Student: The target is the cupin domain of rice germin-like protein 8-9: AMLDTPRKTNKVGSNVTLINVMQIPGLNTLGISIARIDYAPLGQNPPHTHPRATEILTVLEGTLHVGFVTSNPNNTLFSKVLNKGDVFVFPVGLIHFQFNPNPHQPAVAIAALSSQNPGVITIANAVFGSKPPISDEVLAKAFQVGKGTID
The starting design is a 91-residue minibinder: SKHIMITNIEIGDNYLLVTLYDPKKAPDSLKIVKKAIKSIRKNLSKKLILAIMLTPFEEVGLYFIGIKLKKGVNKEEVAEQVAKIIEKVLQ

Folding the sequences together gives this model.
Amino acid sequence: AMLDTPRKTNKVGSNVTLINVMQIPGLNTLGISIARIDYAPLGQNPPHTHPRATEILTVLEGTLHVGFVTSNPNNTLFSKVLNKGDVFVFPVGLIHFQFNPNPHQPAVAIAALSSQNPGVITIANAVFGSKPPISDEVLAKAFQVGKGTID
Amino acid sequence: SKHIMITNIEIGDNYLLVTLYDPKKAPDSLKIVKKAIKSIRKNLSKKLILAIMLTPFEEVGLYFIGIKLKKGVNKEEVAEQVAKIIEKVLQ
């Protein structure tokens, strides 16, 4: 399976390309996958998680701001500015992001993931874009705007 | 607060994801972003939006604003209105 099926929303900020130009059945079962990620100037992968894999990422060109947030109770952000040749790890299941801070130059990264099927959950799409939707009551109470909010 | 910029507005299924970036990482930028959210609620909120989710990453100057849209709204028109409201606050 492809590491990141192109998402409708990535057209303006980033593109993920499988580096494996041939799908070899034995490779698909070896518990790894790899991708090239191209980030336009100011492009991004917004907050997301890979539920079944840890990711290791290295920058081939340009600069990326990256980070992940640990689970409750601490919810600690570990972030870093990565330049060419720098490496960063995003632990399995944790919410993380990447952002190209350069308004004029692209960035390129390679990422390896510890599963042939890592999965992706983009937080905004999961919470606000599910099908069928999470009920208005649940969302309004969780985020304190809209239907059912009383003084 | 010309240093904070909108870098992306993603139009998803019944939601928007707005990304703001502050390259200066100024200490008061969170307050400005919260003011923009209040302005969105004032100028759009009753018939067009249901919920707003702010995910700030102040140390890297990033702010992700998720906006859940009510059923049937014109997503592109709402996105344009949101952008204008935010830009006015950022000026």
How does it sit?

Tutor: Every structure and change in binding here is a computed prediction, not a measurement. The binder lays its sheet against the target. Its Tyr21, Phe57, Val60 and Leu62 cover the target's strands around Phe97 and Phe99, and its Phe64 meets target Pro46 and Pro47. Its Tyr15, Met53 and Lys68 gather around the target's Phe128, in a helical region.

Student: Does G12N+N43Q cost us anything in binding?

Tutor: No, it gains predicted binding and becomes the working design. Neither position, one in a loop and one in the first helix, holds a steady target contact before or after. Elsewhere, binder Tyr15 gains a hydrogen bond to target Asn125's backbone and binder Met53 reaches target Ala124, so any benefit is probably indirect.

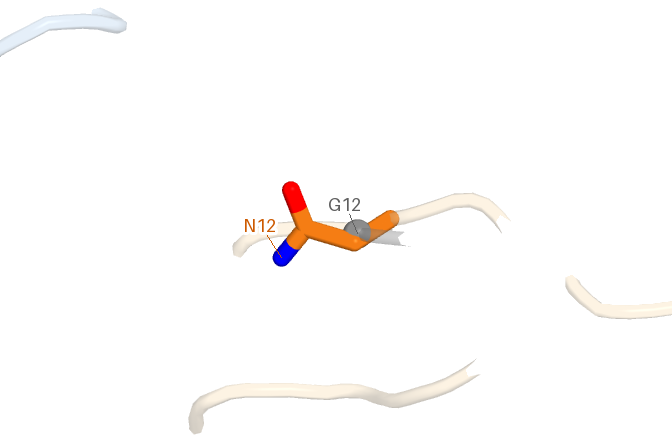
G12N, with the old side chain gray and the new one orange; target residues, blue in these close-ups, are too distant to appear. Dashes in these pictures mark polar contacts in a single prediction; some don't hold up in repeat predictions, and the text doesn't count them.

Student: Would Y21R+R41K be a stronger or a weaker candidate?

Tutor: Much weaker, the prediction says. On the second strand, Tyr21 rests against the target's His65, Phe99 and Pro101. Arginine gains a hydrogen bond to Pro101's backbone but loses His65, perhaps because a flexible, charged chain fills this spot less well than a ring. Helix position 41 only grazes the target either way, though its share is unknown.

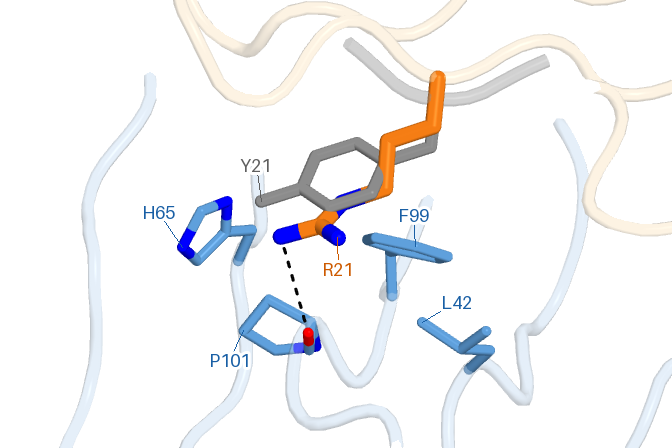
Y21R beside target Leu42, His65, Phe99 and Pro101.

Student: Does M53R+F57Y+F64H weaken or strengthen binding?

Tutor: It sharply weakens predicted binding, leaving no reliable placement. In the working design, Met53 touches the target's Ala124, Phe128 and Phe143, Phe57 its Pro47, Val69, Leu77 and Phe97, and Phe64 its Pro46 and Pro47. Each swap adds charge or polarity to a greasy contact, a plausible shared cause.

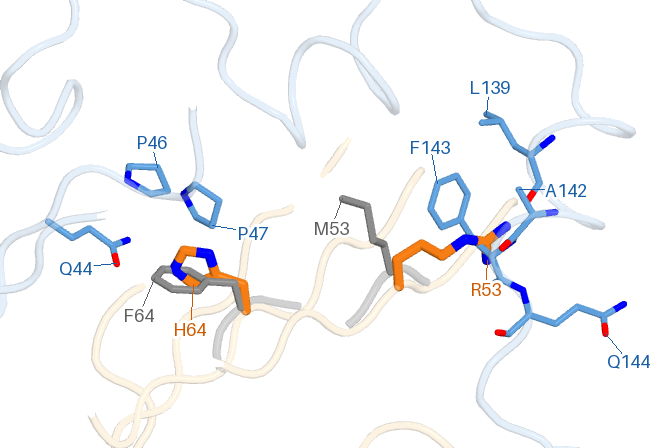
M53R and F64H laid onto the earlier pose, near target Pro46, Pro47, Leu139 and Phe143.

Student: Do we pay anything for V60Y+F64M?

Tutor: Yes, much predicted binding is lost, and the pose becomes uncertain. Val60 sits in a loop against target His65 and Phe97, where tyrosine may be too bulky. Methionine at 64 stays hydrophobic but gives up the flat ring that suits the target's prolines. Either could be responsible.

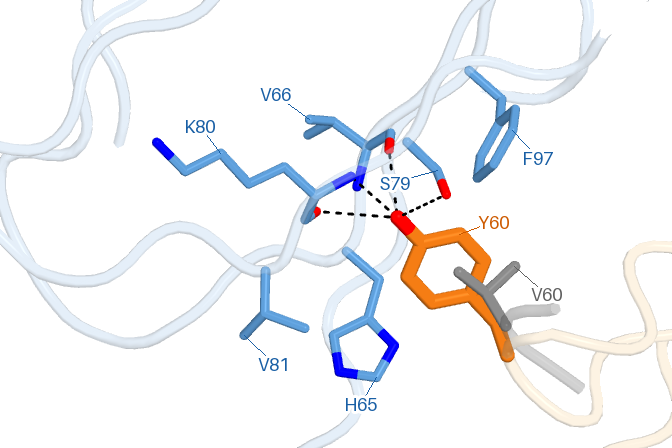
V60Y near target His65, Ser79 and Phe97.

Student: Is D13E+N14T+I67V a stronger or a weaker candidate?

Tutor: Stronger, by the prediction, so it becomes the working design. Glu13 keeps the loop's salt bridge to target Lys131. Thr14 hydrogen-bonds to the backbone of target Phe128, which Asn14 only brushes, while strand position 67 stays marginal. The new bond is an appealing explanation, but the swaps come together.

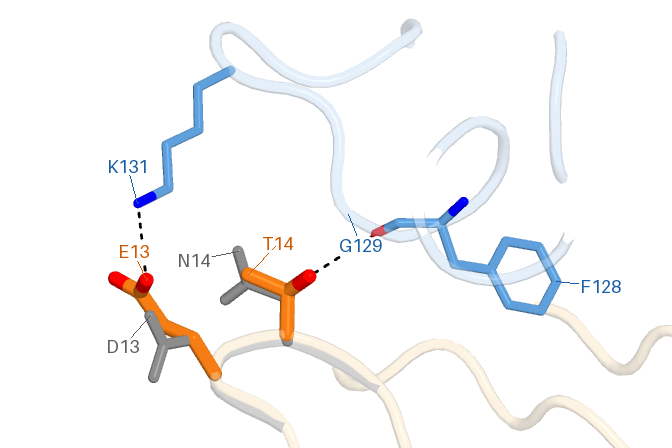
N14T and D13E beside target Phe128, Gly129 and Lys131.

Student: Does I11E+I37Y+F57L strengthen or weaken binding?

Tutor: It greatly weakens it in the model. Of Phe57's hydrophobic partners on the target, the smaller leucine keeps only Phe97. Glu11 loses the first strand's backbone hydrogen bond to target Lys11, and Tyr37, in the helix, leaves target Val145. The bonds from binder Glu13 and Thr14 also vanish, so the damage looks widespread.

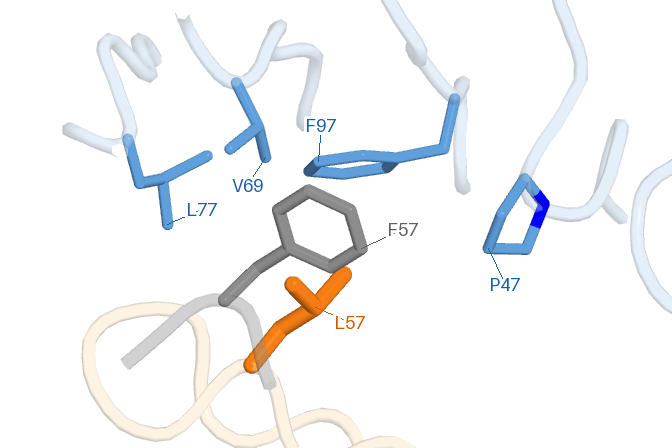
F57L with target Pro47, Val69, Leu77 and Phe97.

Student: Does L50K+M53L+F57G cost us anything?

Tutor: Yes, predicted binding falls steeply, with no dependable pose. All lie on the third strand. Glycine removes the ring at 57, leucine shortens the reach toward target Phe128 and Phe143, and lysine puts charge where Leu50 meets target Asp136 and Leu139. Lost hydrophobic packing is the likely theme.

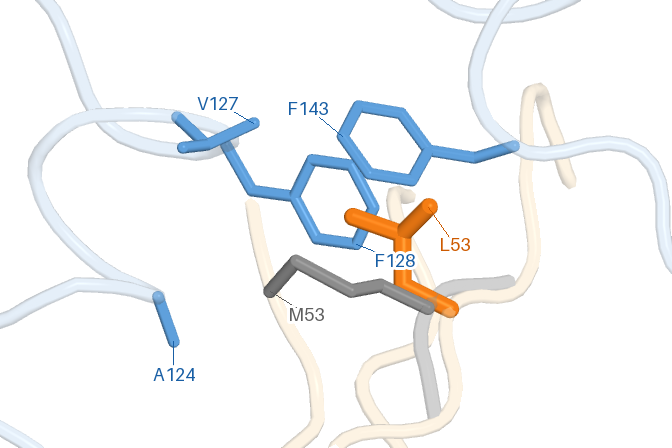
M53L laid onto the earlier pose, near target Ala124, Val127, Phe128 and Phe143.

Student: Would T55M make a stronger or a weaker candidate?

Tutor: Stronger, the model suggests, and it becomes the working design. Thr55, also on the third strand, hardly reaches target Pro47. Methionine settles against both that proline and target Ile123. This swap stands alone, so it earns the credit, probably because a longer nonpolar chain fills space that threonine leaves open.

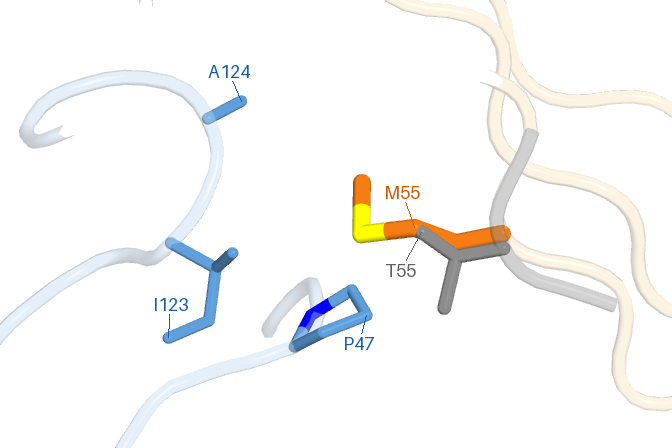
T55M beside target Pro47, Ile123 and Ala124.

Student: Does K25A+K34R+I52Y weaken or strengthen binding?

Tutor: Neither; predicted binding is about steady, and the working design stays. Ala25 loses a faint loop contact with target His65, and Arg34 gives up the helix's contact with target Thr149 and Ile150. Tyr52, like isoleucine, only skims target Phe128, Phe143 and Val145. These positions seem peripheral, although their effects could cancel.

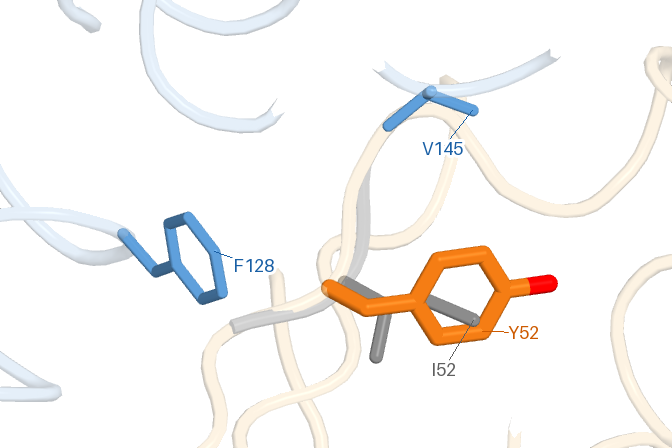
I52Y near target Phe128 and Val145.

Student: Is there a cost to T19G+K68I+E87L?

Tutor: Yes, a large predicted loss, with no convincing placement. Thr19 hydrogen-bonds to target Gln44, and glycine both removes that side chain and tends to destabilize strands. Lys68 hydrogen-bonds to target Phe128's backbone, which isoleucine's side chain cannot do. Glu87, in the second helix, scarcely meets target Leu3, making it a less obvious suspect.

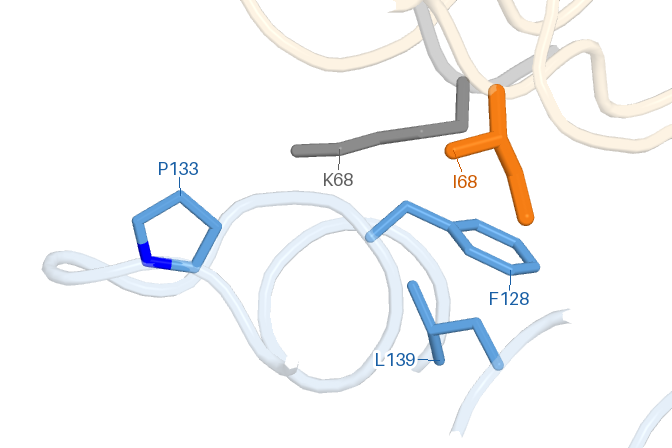
K68I beside target Phe128, Pro133 and Leu139.

Student: Would E10Y+F64L be stronger or weaker?

Tutor: Far weaker, it is predicted, without a trustworthy pose. Glu10, on the first strand, lies against target Lys11 and Val12, where a ring may fit poorly. Leucine removes the aromatic face from target Pro46 and Pro47. Histidine, methionine and leucine at 64 all accompany large losses, suggesting phenylalanine matters, though none is tested alone.

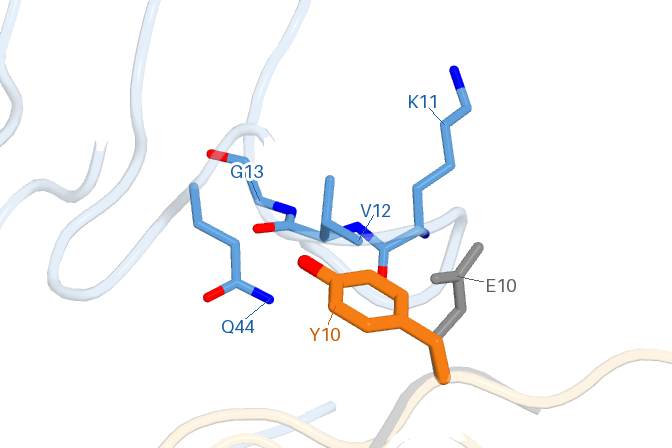
E10Y laid onto the earlier pose, near target Lys11, Val12 and Gln44.

Student: Does K34R alone weaken or strengthen binding?

Tutor: Neither; the prediction is about level, so we keep lysine. Arginine preserves the charge but again lets go of target Thr149 and Ile150, which suggests that contact contributes little.

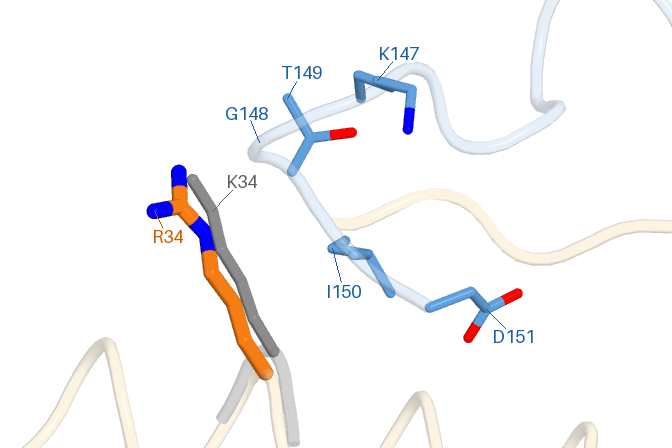
K34R near target Lys147, Thr149, Ile150 and Asp151.

Student: Does M5Y+Y21M cost us binding?

Tutor: Yes, heavily in the prediction, and no pose is well supported. Met5, on the first strand, has no lasting target contact, while Tyr21 covers target His65, Phe99 and Pro101. As with arginine at 21, losing the ring may hurt, but tyrosine at 5 could also disturb the binder.

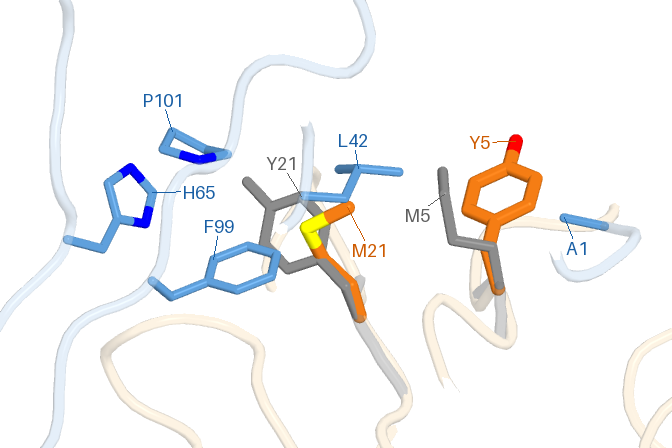
Y21M and M5Y laid onto the earlier pose, near target Leu42, His65, Phe99 and Pro101.

Student: Is Y15R+L50I+I52L a stronger or a weaker candidate?

Tutor: Much weaker, as modelled. Tyr15 spreads over the target's Ala124, Asn125, Phe128 and Gly129, hydrogen-bonding to Asn125 and its backbone. Arginine keeps only a bond to Asn125 and contact with Phe128. Ile50 loses target Leu139, and position 52 stays marginal. The pose shifts and binder Glu13's salt bridge breaks, perhaps because the grip on the helical region loosens.

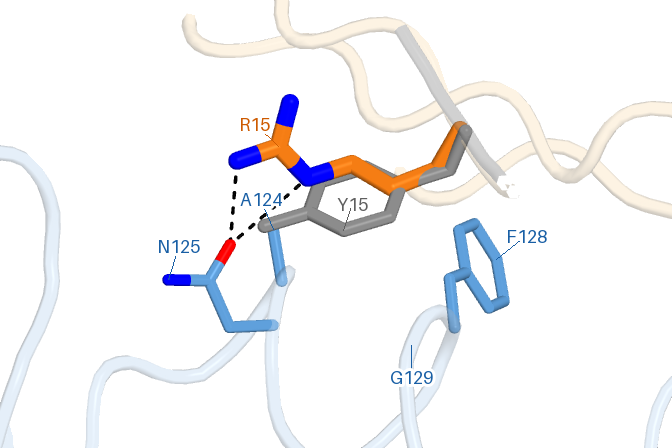
Y15R beside target Ala124, Asn125, Phe128 and Gly129.

Student: Does Y21F+K34E+I37D weaken or strengthen binding?

Tutor: It weakens predicted binding. Phe21 keeps tyrosine's partners, whereas Glu34 leaves target Thr149 and Ile150, and Asp37 leaves target Val145. Binder Met55 also loses target Ile123, and new hydrogen bonds elsewhere do not make up the difference. Since Arg34 sheds the same contacts harmlessly, I suspect the added negative charge or the missing isoleucine, without clearing Y21F.

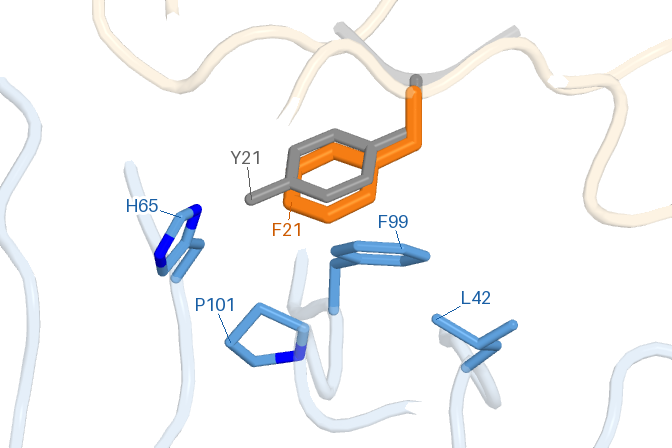
Y21F with target Leu42, His65, Phe99 and Pro101.

Student: Does T7D cost us anything?

Tutor: Yes, this swap alone brings a large predicted loss and leaves the placement unsure. Thr7, on the first strand, rests on target Leu42. Aspartate probably suffers from burying charge beside that leucine, and it suits a strand less well than branched threonine.

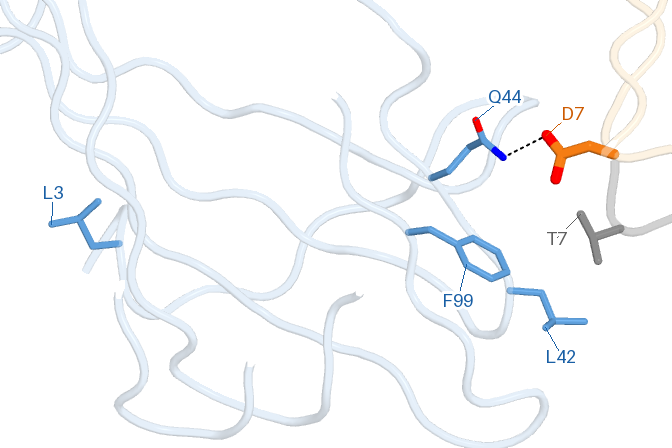
T7D near target Leu3, Leu42, Gln44 and Phe99.

Student: Would I6M+K68D+E87N be stronger or weaker?

Tutor: Far weaker, by the prediction. Asp68 still touches target Phe128 but loses the backbone hydrogen bond and target Leu139. Like isoleucine, it lacks lysine's reach and donor group, which may explain both results. Position 6 stays off the interface, Asn87 loses a faint touch on target Leu3, and binder Tyr15 and Leu17 also lose contacts.

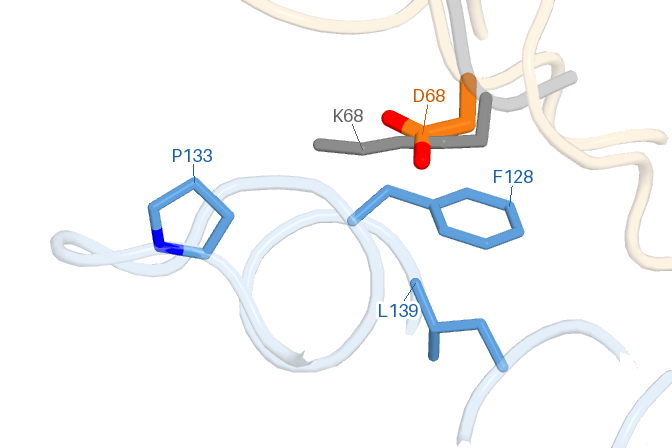
K68D beside target Phe128, Pro133 and Leu139.

Student: Which design comes out best overall?

Tutor: The one carrying G12N+N43Q, D13E+N14T+I67V and T55M. It is predicted to bind far better than the start, with a confidently modelled interface. Its sequence is: SKHIMITNIEINETYLLVTLYDPKKAPDSLKIVKKAIKSIRKQLSKKLILAIMLMPFEEVGLYFIGVKLKKGVNKEEVAEQVAKIIEKVLQ

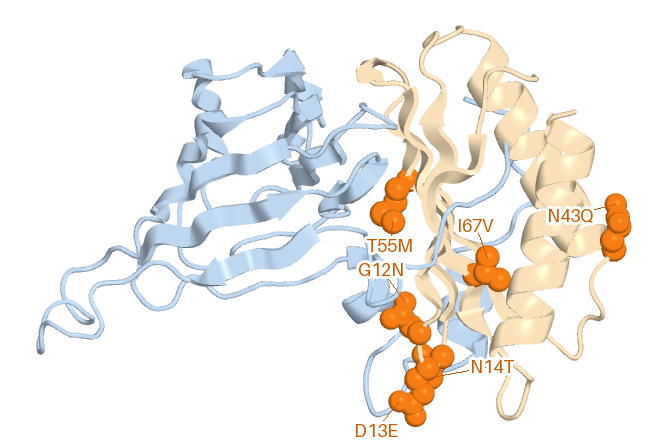
The final complex, with the target pale blue, the binder pale orange and side chains that differ from the start as orange spheres.

Student: So what does this target want from a binder?

Tutor: The predictions favor a sheet with a broad hydrophobic face. That means phenylalanines at binder positions 57 and 64 around the target's Pro46, Pro47 and Phe97, with Val60 and Leu62 alongside, and a ring at 21 over its His65, Phe99 and Pro101. Long nonpolar chains suit 53 and 55, reaching target Phe128 and Ile123, with Leu50 on target Leu139.

They also favor well-placed polar groups: binder Tyr15 bonding to target Asn125, Thr19 to target Gln44, Thr14 and Lys68 to target Phe128's backbone, and an acid at 13 facing target Lys131. Position 7 suits a small, uncharged threonine.

They disfavor charge on the hydrophobic face, trading its rings for smaller or flexible chains, and shortening Lys68. The evidence is firmest for Met55 and against Asp7, since those swaps stand alone; most of the rest is inferred from combinations.